Nanobody mutations against the transcriptional regulator MraZ

A lone tryptophan, set in a loop, is the most distinctive residue of this site on MraZ, a transcriptional regulator from Chloroflexota. The site also takes in helices bearing aromatic and charged side chains, and strands where aliphatic residues mix with polar ones.

The target sequence was: MLMVGNYVHNLDAKGRLTLPARFREPLASGVVITKGIGEYLDLYPIAAFEALSQRMREKVPWAERDLLRYFFAYAISDVPDRQGRILVPQMLREHAHLTLEGEVLIAGVQDHLEIWNPKLWTSRMDNITLAMLEEKIRQYSI

The starting nanobody (VHH) was: QVQLQESGGGLVQAGGSLRLSCAASGSGYIIVQMGWYRQAPGKQREFVAISILSSTDYAGSVKGRFTISRDNAKNTVYLQMNSLEPEDTAVYYCNVLFLGTYYWGQGTQVTVSA

Folding the sequences together gives this model.
């Protein structure tokens, strides 16, 4: 399933995040939330997380097992409620600087979602230059 | 706080089977990583099997004889142990990783007689 677009939602007072409506059916059978590489969260459909997990176990050498520990140590799984909401645990909210009743930005990145503090998203995007993008496009022939 | 309740250990003759179970409570979530370790007398605790959602992996010494499975609705992990050998005698520990913390069960004794 192709996940694209940006959405601004709020956490409620309990720390529940409403998933964008277009993604609720693909995510209805469950999600995994993990720390991102950076001050954001990753949110995967179950099948996408299991595929990633299998590739990492097959390809990551024993000497690099801290990568596996990072992805699994803070991962939680849940099923969104009838309103398409999931409870983001406090430890993960702290990692991504998300506040209760505050705005969060949900970004689609092809096979999963990223959950960002909107200010940190803006800061990250403001540091991307067209020169950097043109270099990467050429490097990867895309 | 995650709490673990193990069951299913006991004494069995070589070639026999046992099924261990471990119920996790208190997380409020489906626990992604659950597994089994064992410790024989005088030895270090060793990995037996792991379940990461539907994905599984095993120590080489038990592969083909042991099967890990889970019931996500109950946050319960199982270890089906077949073709047991005296070398499988150990205290078996349930292990859960949740939000950066490892939780361990109290252990259940499995004894395999010749």
């Amino acid at each position: 399933m192709l996940m694209v677009g940006n959405y601004v939602h709020n956490l409620d007072a309990k720390g529940r995040l409403t998933l964008p409506a277009r993604f609720r059916e693909p995510l209805a059978s469950g999600v995994v939330i993990t720390k991102g590489i950076g001050e954001y969260l990753d949110l995967y459909p179950i099948a996408a997380f299991e595929a990633l997990s299998q590739r990492m176990r097959e390809k990551v050498p024993w000497a690099e097992r801290d990568l596996l520990r990072y992805f699994f140590a803070y991962a939680i799984s849940d099923v969104p409620d009838r309103q398409g909401r999931i409870l983001v645990p406090q430890m993960l909210r702290e990692h991504a600087h998300l506040t209760l009743e505050g705005e969060v930005l949900i970004a689609g990145v092809q096979d999963h979602l990223e959950i960002w503090n909107p200010k940190l998203w803006t800061s990250r995007m403001d540091n991307i230059t067209l020169a950097m993008l043109e270099e990467k496009i050429r490097q990867y022939s895309i | 706080q995650v709490q673990l309740q193990e069951s299913g250990g006991g004494l069995v003759q070589a070639g026999g089977s046992l099924r261990l179970s471990c119920a996790a409570s208190g997380s409020g979530y489906i626990i992604v990583q659950m597994g089994w370790y064992r410790q024989a007398p005088g030895k270090q605790r060793e990995f037996v099997a792991i379940s990461i959602l539907s994905s599984t992996d095993y120590a080489g010494s038990v592969k083909g004889r042991f099967t890990i499975s889970r019931d996500n609705a109950k946050n319960t992990v199982y270890l089906q142990m077949n073709s047991l050998e005296p070398e499988d005698t150990a205290v078996y520990y349930c292990n859960v990783l949740f939000l950066g913390t490892y939780y361990w069960g109290q252990g259940t004794q499995v004894t395999v007689s010749a």

Residues are numbered sequentially along each chain, not by an antibody scheme. All structures and outcomes here came from a computational model, so they are plausible predictions that no experiment has checked.

In the starting model, the binder's CDR1 lay against the target's strands, CDR2 met its helices, and CDR3 made main-chain hydrogen bonds with target Ala73.

1. Y29F was predicted to destabilize the complex severely. In CDR1, Tyr29 had rested against target Ile76, Asp78, Leu87 and Pro89 and hydrogen-bonded to the Leu87 backbone. With phenylalanine, the binder could not be placed reliably. Since only the hydroxyl was removed, that hydrogen bond probably helped fix the ring in place. The starting design was retained.

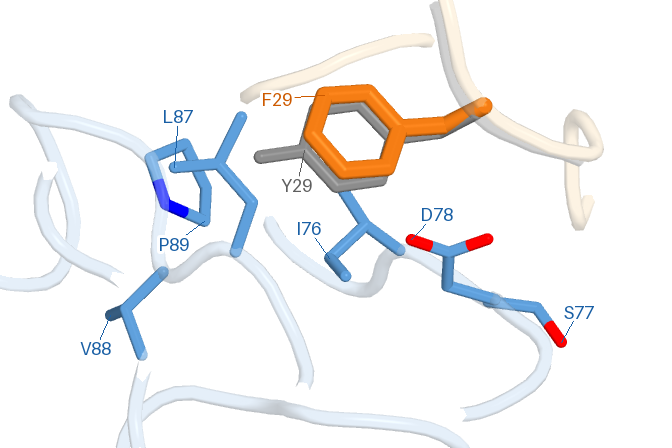
Y29F laid onto the earlier pose, with the old side chain gray, the new one orange, and target residues including Ile76, Asp78, Leu87 and Pro89 blue. Dashes in these pictures mark polar contacts in a single prediction; some don't hold up in repeat predictions, and the text doesn't count them.

2. Q33V+A59P was expected to be a stronger binder than the starting design. Position 33 in CDR1 only grazed target Phe72, before and after, and position 59 in CDR2 made no lasting contact in either form. The contacts did not explain the gain, although valine and proline both restrict the backbone and may have steadied the binder. This mutant became the best design so far.

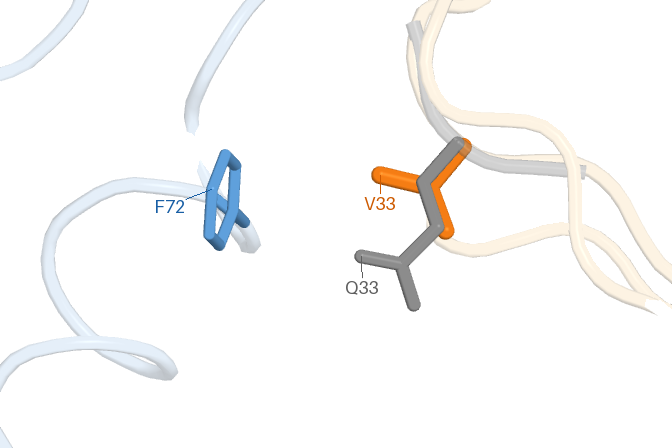
Q33V beside target Phe72.

3. F98E was expected to hurt badly. Phe98 in CDR3 had leaned on target Ile76, and the mutant had no dependable pose. A carboxylate is costly to strip of water and gains little from an isoleucine neighbour, which probably accounted for the loss. Phe98 stayed.

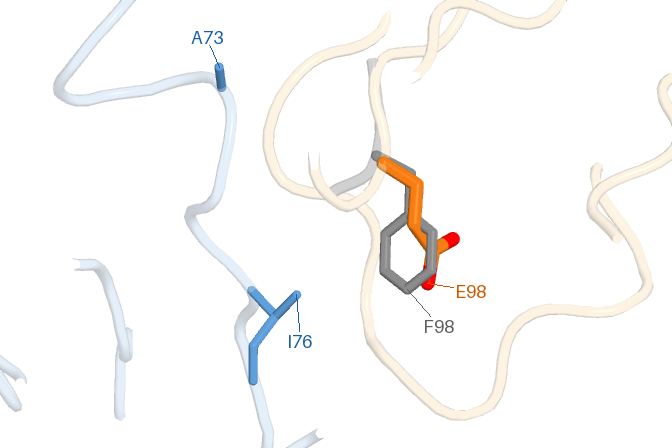
F98E with target Ala73 and Ile76.

4. Y29L+L53K+L97M gave what was predicted to be a far weaker binder, and was dropped. Binder Tyr29 had bonded to the backbone of target Leu87, while Leu53 in CDR2 had touched target Phe49 and Leu97 in CDR3 target Ala73. No trustworthy arrangement emerged afterwards. Losing the tyrosine was a plausible cause, given the first mutant, but the three effects could not be separated.

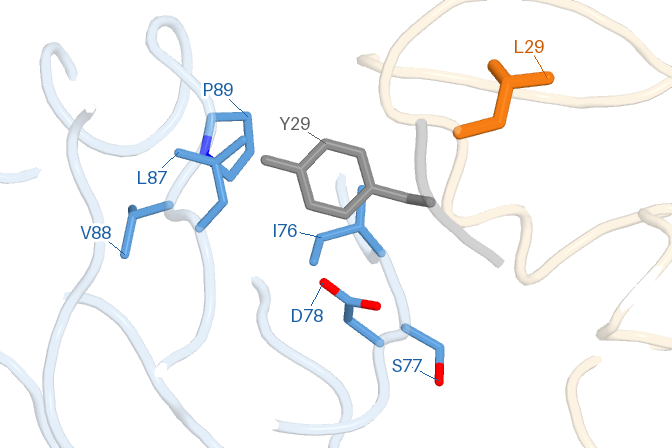
Y29L laid onto the earlier pose, among target Ile76, Asp78, Leu87 and Pro89.

5. G100M was predicted to destabilize the complex. Like the glycine, Met100 in CDR3 bonded through its backbone to target Ala73, and it added a contact with target Tyr74. Its neighbour Leu99, however, lost touch with target Pro89. Fitting a side chain here may have disturbed the loop, and the glycine was kept.

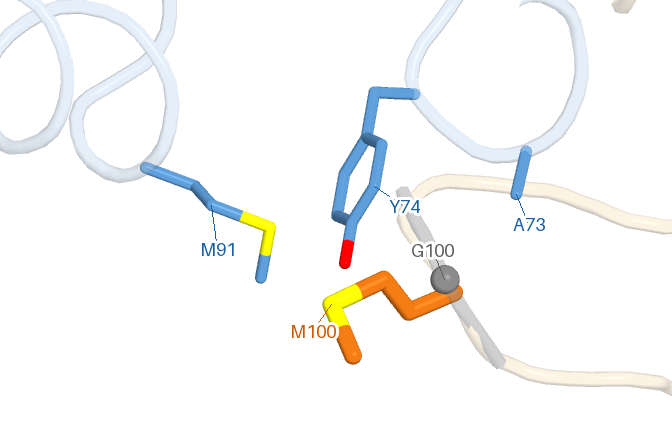
G100M near target Ala73, Tyr74 and Met91.

6. S54R+G100R was expected to be a weaker binder than the best design so far. In CDR2, Arg54 replaced the serine's side-chain hydrogen bond to target Glu50 with a salt bridge. Binder Arg100 preserved the bond to target Ala73 and reached Tyr74 and Met91. These added contacts did not explain the decline, though losing Gly100 may again have been costly. Neither mutation was kept.

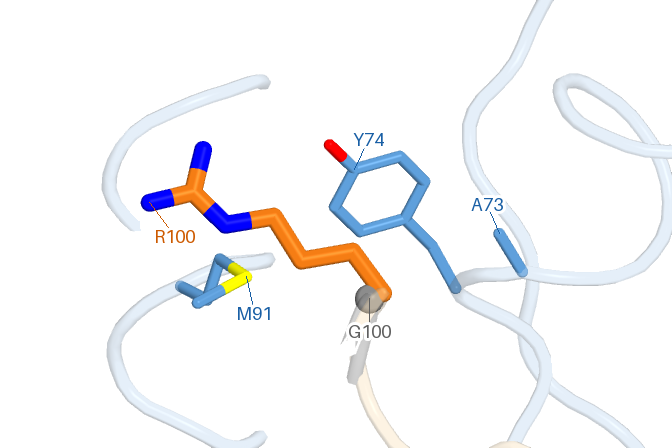
G100R near target Ala73, Tyr74 and Met91.

7. G28R+Y29W+S55T was predicted to stabilize the complex. Where Gly28 in CDR1 had made no steady contact, arginine formed a salt bridge with target Asp78 and lay against Leu87. Binder Trp29 retained the tyrosine's contacts, including the bond to the Leu87 backbone, presumably through its indole NH. In CDR2, Thr55 traded a hydrogen bond to target Arg57 for packing against Ser53 and Arg57. Binder Phe47 and Ile52 also gained target Trp62 and Phe49, respectively. All three mutations were carried forward, their individual shares unresolved.

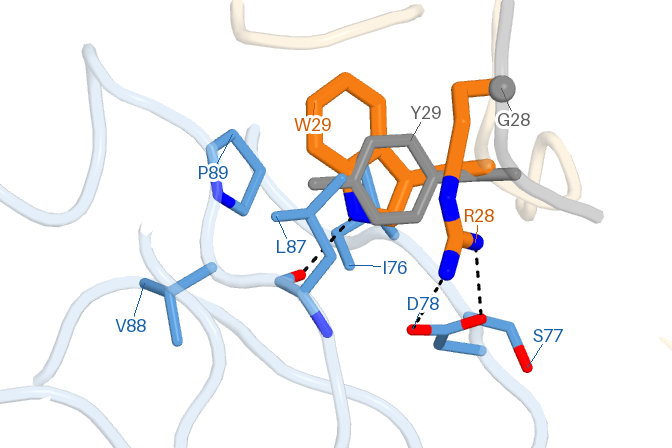
Y29W and G28R with target Ile76, Asp78, Leu87 and Pro89.

8. V32Y+I52Y+L53Y was expected to hurt greatly. Binder Val32 in CDR1 had fitted against target Phe49, Ala75, Ile76 and Ser77. In CDR2, Ile52 had met target Phe49, Leu68 and Phe72, and Leu53 had shared Phe49. The mutant could not be positioned with confidence, perhaps because three tyrosines overfilled this largely nonpolar patch. It was set aside.

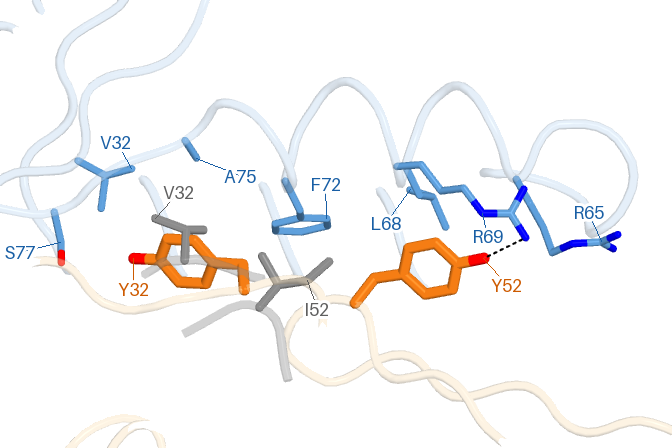
V32Y and I52Y among target residues including Leu68, Phe72, Ala75 and Ser77.

9. S54Y was expected to help. Binder Ser54 had hydrogen-bonded to target Glu50, whereas the tyrosine gave up that bonding and lay against both Glu50 and Ile46. Covering this helical surface with a broad ring was apparently worth more than polar interactions for which water competes. Tyr54 joined the best design so far.

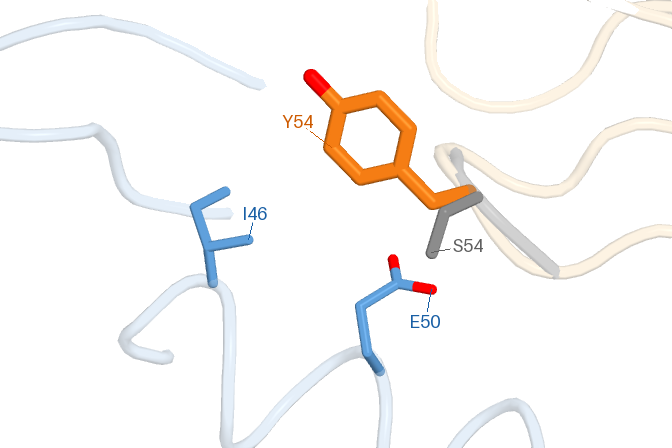
S54Y beside target Ile46 and Glu50.

10. R28G, a return to the starting residue, was predicted to destabilize the complex. The salt bridge to target Asp78 and the contact with Leu87 both disappeared, and glycine offered nothing in their place. This isolated one mutation of the seventh mutant and indicated that the arginine contributed in its own right. Arg28 remained.

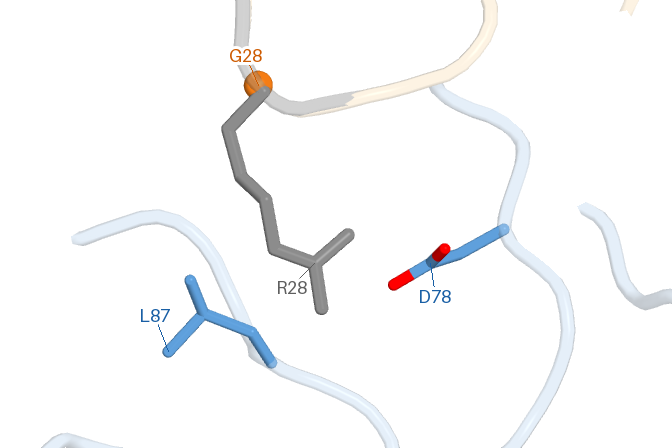
R28G with target Asp78 and Leu87.

11. W29N+V32N+I50Q was expected to be a much weaker binder. Binder Trp29 and Val32 had together covered the strand surface around target Ile76, while Ile50 in CDR2 had no persistent partner. The model found no convincing placement for the mutant. Small polar amides were probably poor substitutes for that nonpolar cover, though an effect of I50Q on the binder's own fold was also possible. None was adopted.

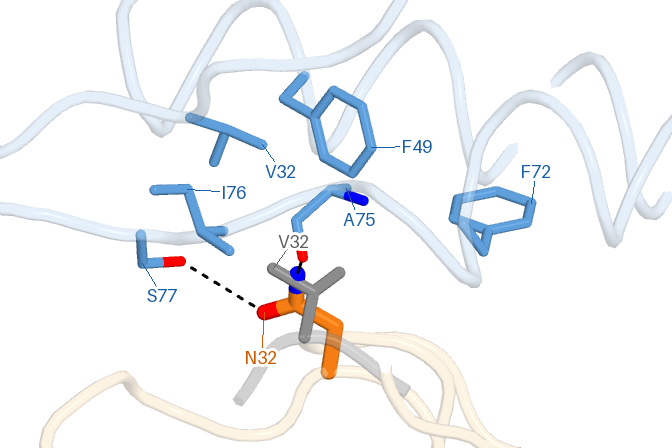
V32N facing target Phe49, Phe72, Ala75, Ile76 and Ser77.

12. W29F+T55S was predicted to destabilize the complex sharply, and was discarded. Binder Phe29 touched the same target residues as the tryptophan but could not bond to the Leu87 backbone. Binder Ser55 left target Ser53 and Arg57 to hydrogen-bond with Glu50. Elsewhere, binder Tyr37 and Leu97 lost target Arg69, and binder Phe47 lost Trp62. The two mutations were confounded, but the result echoed Y29F in suggesting that position 29 needed a hydrogen-bond donor.

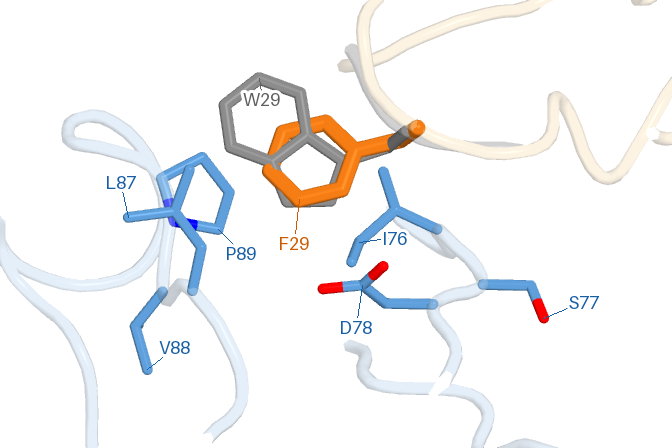
W29F among target Ile76, Asp78, Leu87 and Pro89.

13. I30A+Y102R was expected to leave binding about the same. In CDR1, Ala30 kept both the main-chain hydrogen bond and the packing that isoleucine had made with target Ser77, suggesting that this position worked mostly through its backbone. In CDR3, Arg102 exchanged a contact with target Arg69 for a hydrogen bond to Tyr70. The best design so far was unchanged.

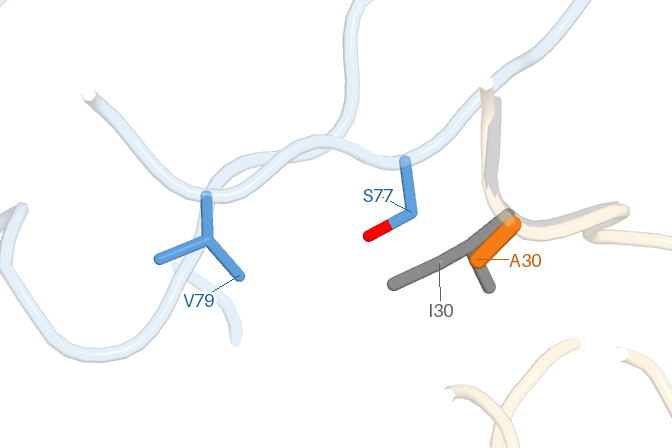
I30A beside target Ser77 and Val79.

14. I52P+L53E+Y54R was expected to hurt severely. These CDR2 residues had covered target Ile46, Phe49, Glu50 and Phe72. Afterwards Pro52 merely brushed target Ser53, while Glu53 and Arg54 met target Arg57 instead. Binder Tyr37, Phe47 and Thr55 lost interactions too. Proline and two charges probably undid the loop's hydrophobic fit, and the mutant went no further.

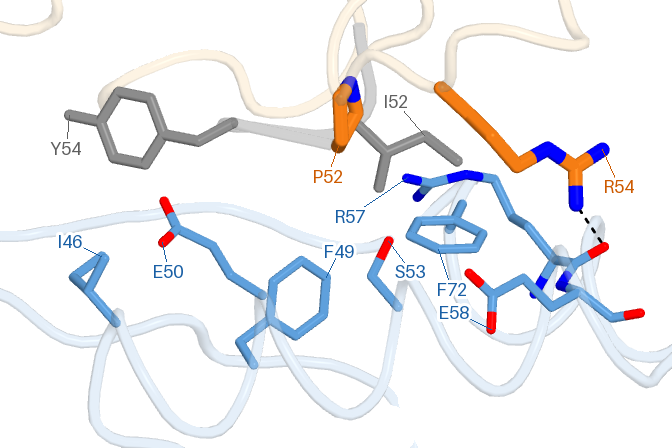
I52P and Y54R with target Ile46, Phe49, Glu50, Ser53, Arg57 and Phe72.

15. Y58V+Y102L yielded what was predicted to be a stronger binder. Val58 in CDR2 just reached target Trp62, where the tyrosine had made no steady contact, and Leu102 in CDR3 touched target Arg69 more lightly than before. The gains lay elsewhere, as binder Ile52, Leu97 and Leu99 picked up target Arg69, Tyr70 and Leu92, respectively. Smaller side chains may have let the nanobody settle closer. Both mutations were carried forward.

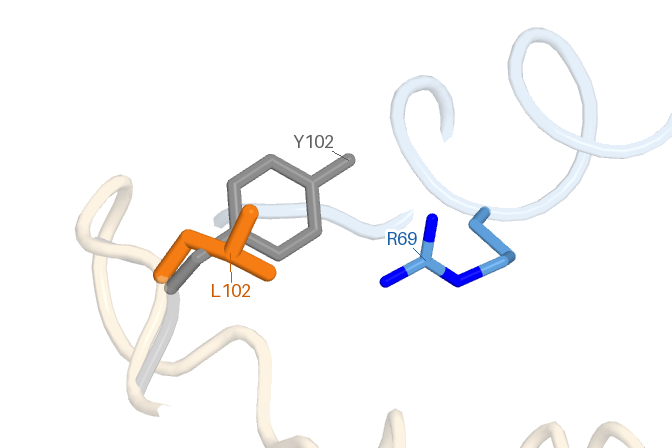
Y102L beside target Arg69.

16. V32F+L97D was predicted to destabilize the complex greatly. Binder Phe32 added a contact with target Phe72, while Asp97 kept target Ala73 but lost Tyr70. The whole binder shifted. Despite some new contacts, its Trp29 and Ile30 lost their hydrogen bonds to the backbones of target Leu87 and Ser77. Extra bulk at 32, a charge at 97, or both may have pushed CDR1 out of register. Neither was retained.

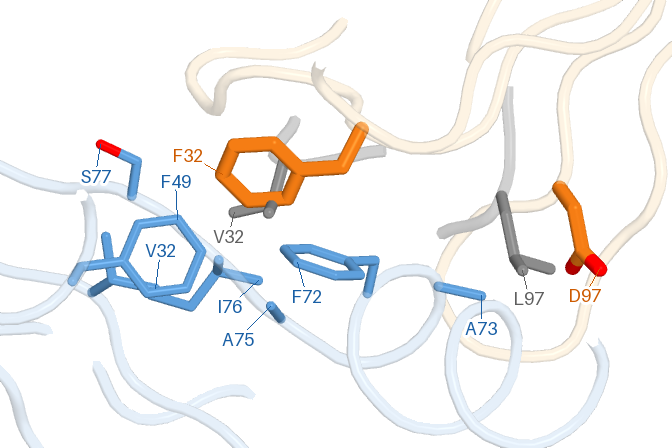
V32F and L97D among target Phe49, Phe72, Ala73, Ile76 and Ser77.

17. T55H+T56Y+L102W was expected to be a far weaker binder. In CDR2, His55 hydrogen-bonded to target Arg57 but gave up Ser53 and Gln54, and Tyr56 lost the threonine's backbone hydrogen bond to Arg57. Trp102 in CDR3 found no stable partner. Binder Val33, Phe47 and Ile50 all came away from target Arg69, so the larger rings may have prevented close seating. The mutant was dropped.

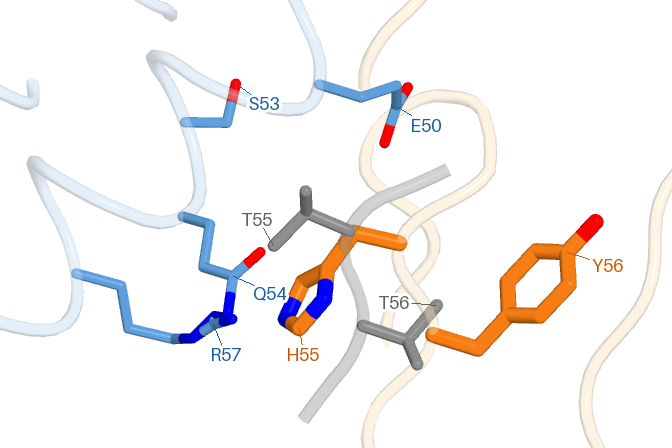
T55H and T56Y with target Glu50, Ser53, Gln54 and Arg57.

The best design overall was the fifteenth mutant, which carried G28R+Y29W+Q33V+S54Y+S55T+Y58V+A59P+Y102L. It was expected to be a far stronger binder than the starting nanobody, and its interface was modelled with confidence.

Its sequence was: QVQLQESGGGLVQAGGSLRLSCAASGSRWIIVVMGWYRQAPGKQREFVAISILYTTDVPGSVKGRFTISRDNAKNTVYLQMNSLEPEDTAVYYCNVLFLGTLYWGQGTQVTVSA

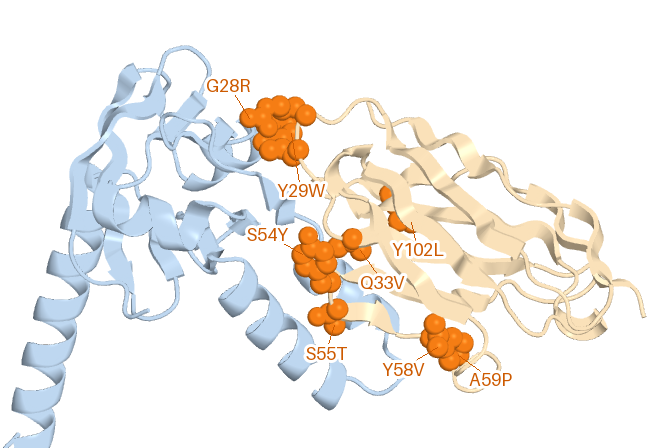
The final complex, with the target pale blue, the binder pale orange, and side chains that differ from the start shown as orange spheres.

Along the target's strands, the predictions favored an aromatic residue at binder position 29 that could also donate a hydrogen bond to the Leu87 backbone. Tyrosine and tryptophan both served, whereas every mutant with another residue there fared much worse. They also favored arginine at 28, opposite target Asp78, and a compact valine at 32. Position 30 appeared to matter mainly for its backbone bond to target Ser77.

Against the helices, the favored CDR2 had aliphatic residues at 52 and 53 over target Phe49, tyrosine at 54 over Ile46 and Glu50, and threonines at 55 and 56 beside Arg57. In the final model, binder Asp57 and Pro59 lay against target Trp62, while binder Val33, Phe47, Ile50, Ile52 and Asn95 gathered around target Arg69. In CDR3, the preference was for nonpolar residues at 97 to 99 and glycine at 100, with the loop's backbone bonded to target Ala73. Valine at 58 and leucine at 102 were favored as a pair over tyrosines.

The predictions argued against a negative charge at 98 or a long side chain at 100. Less certainly, because the mutations came in groups, they also disfavored large rings at 32, 55 and 56, and charges at 53 and 97. Added contacts alone did not ensure a predicted gain, least of all when CDR1 lost its hydrogen bonds to the target's backbone.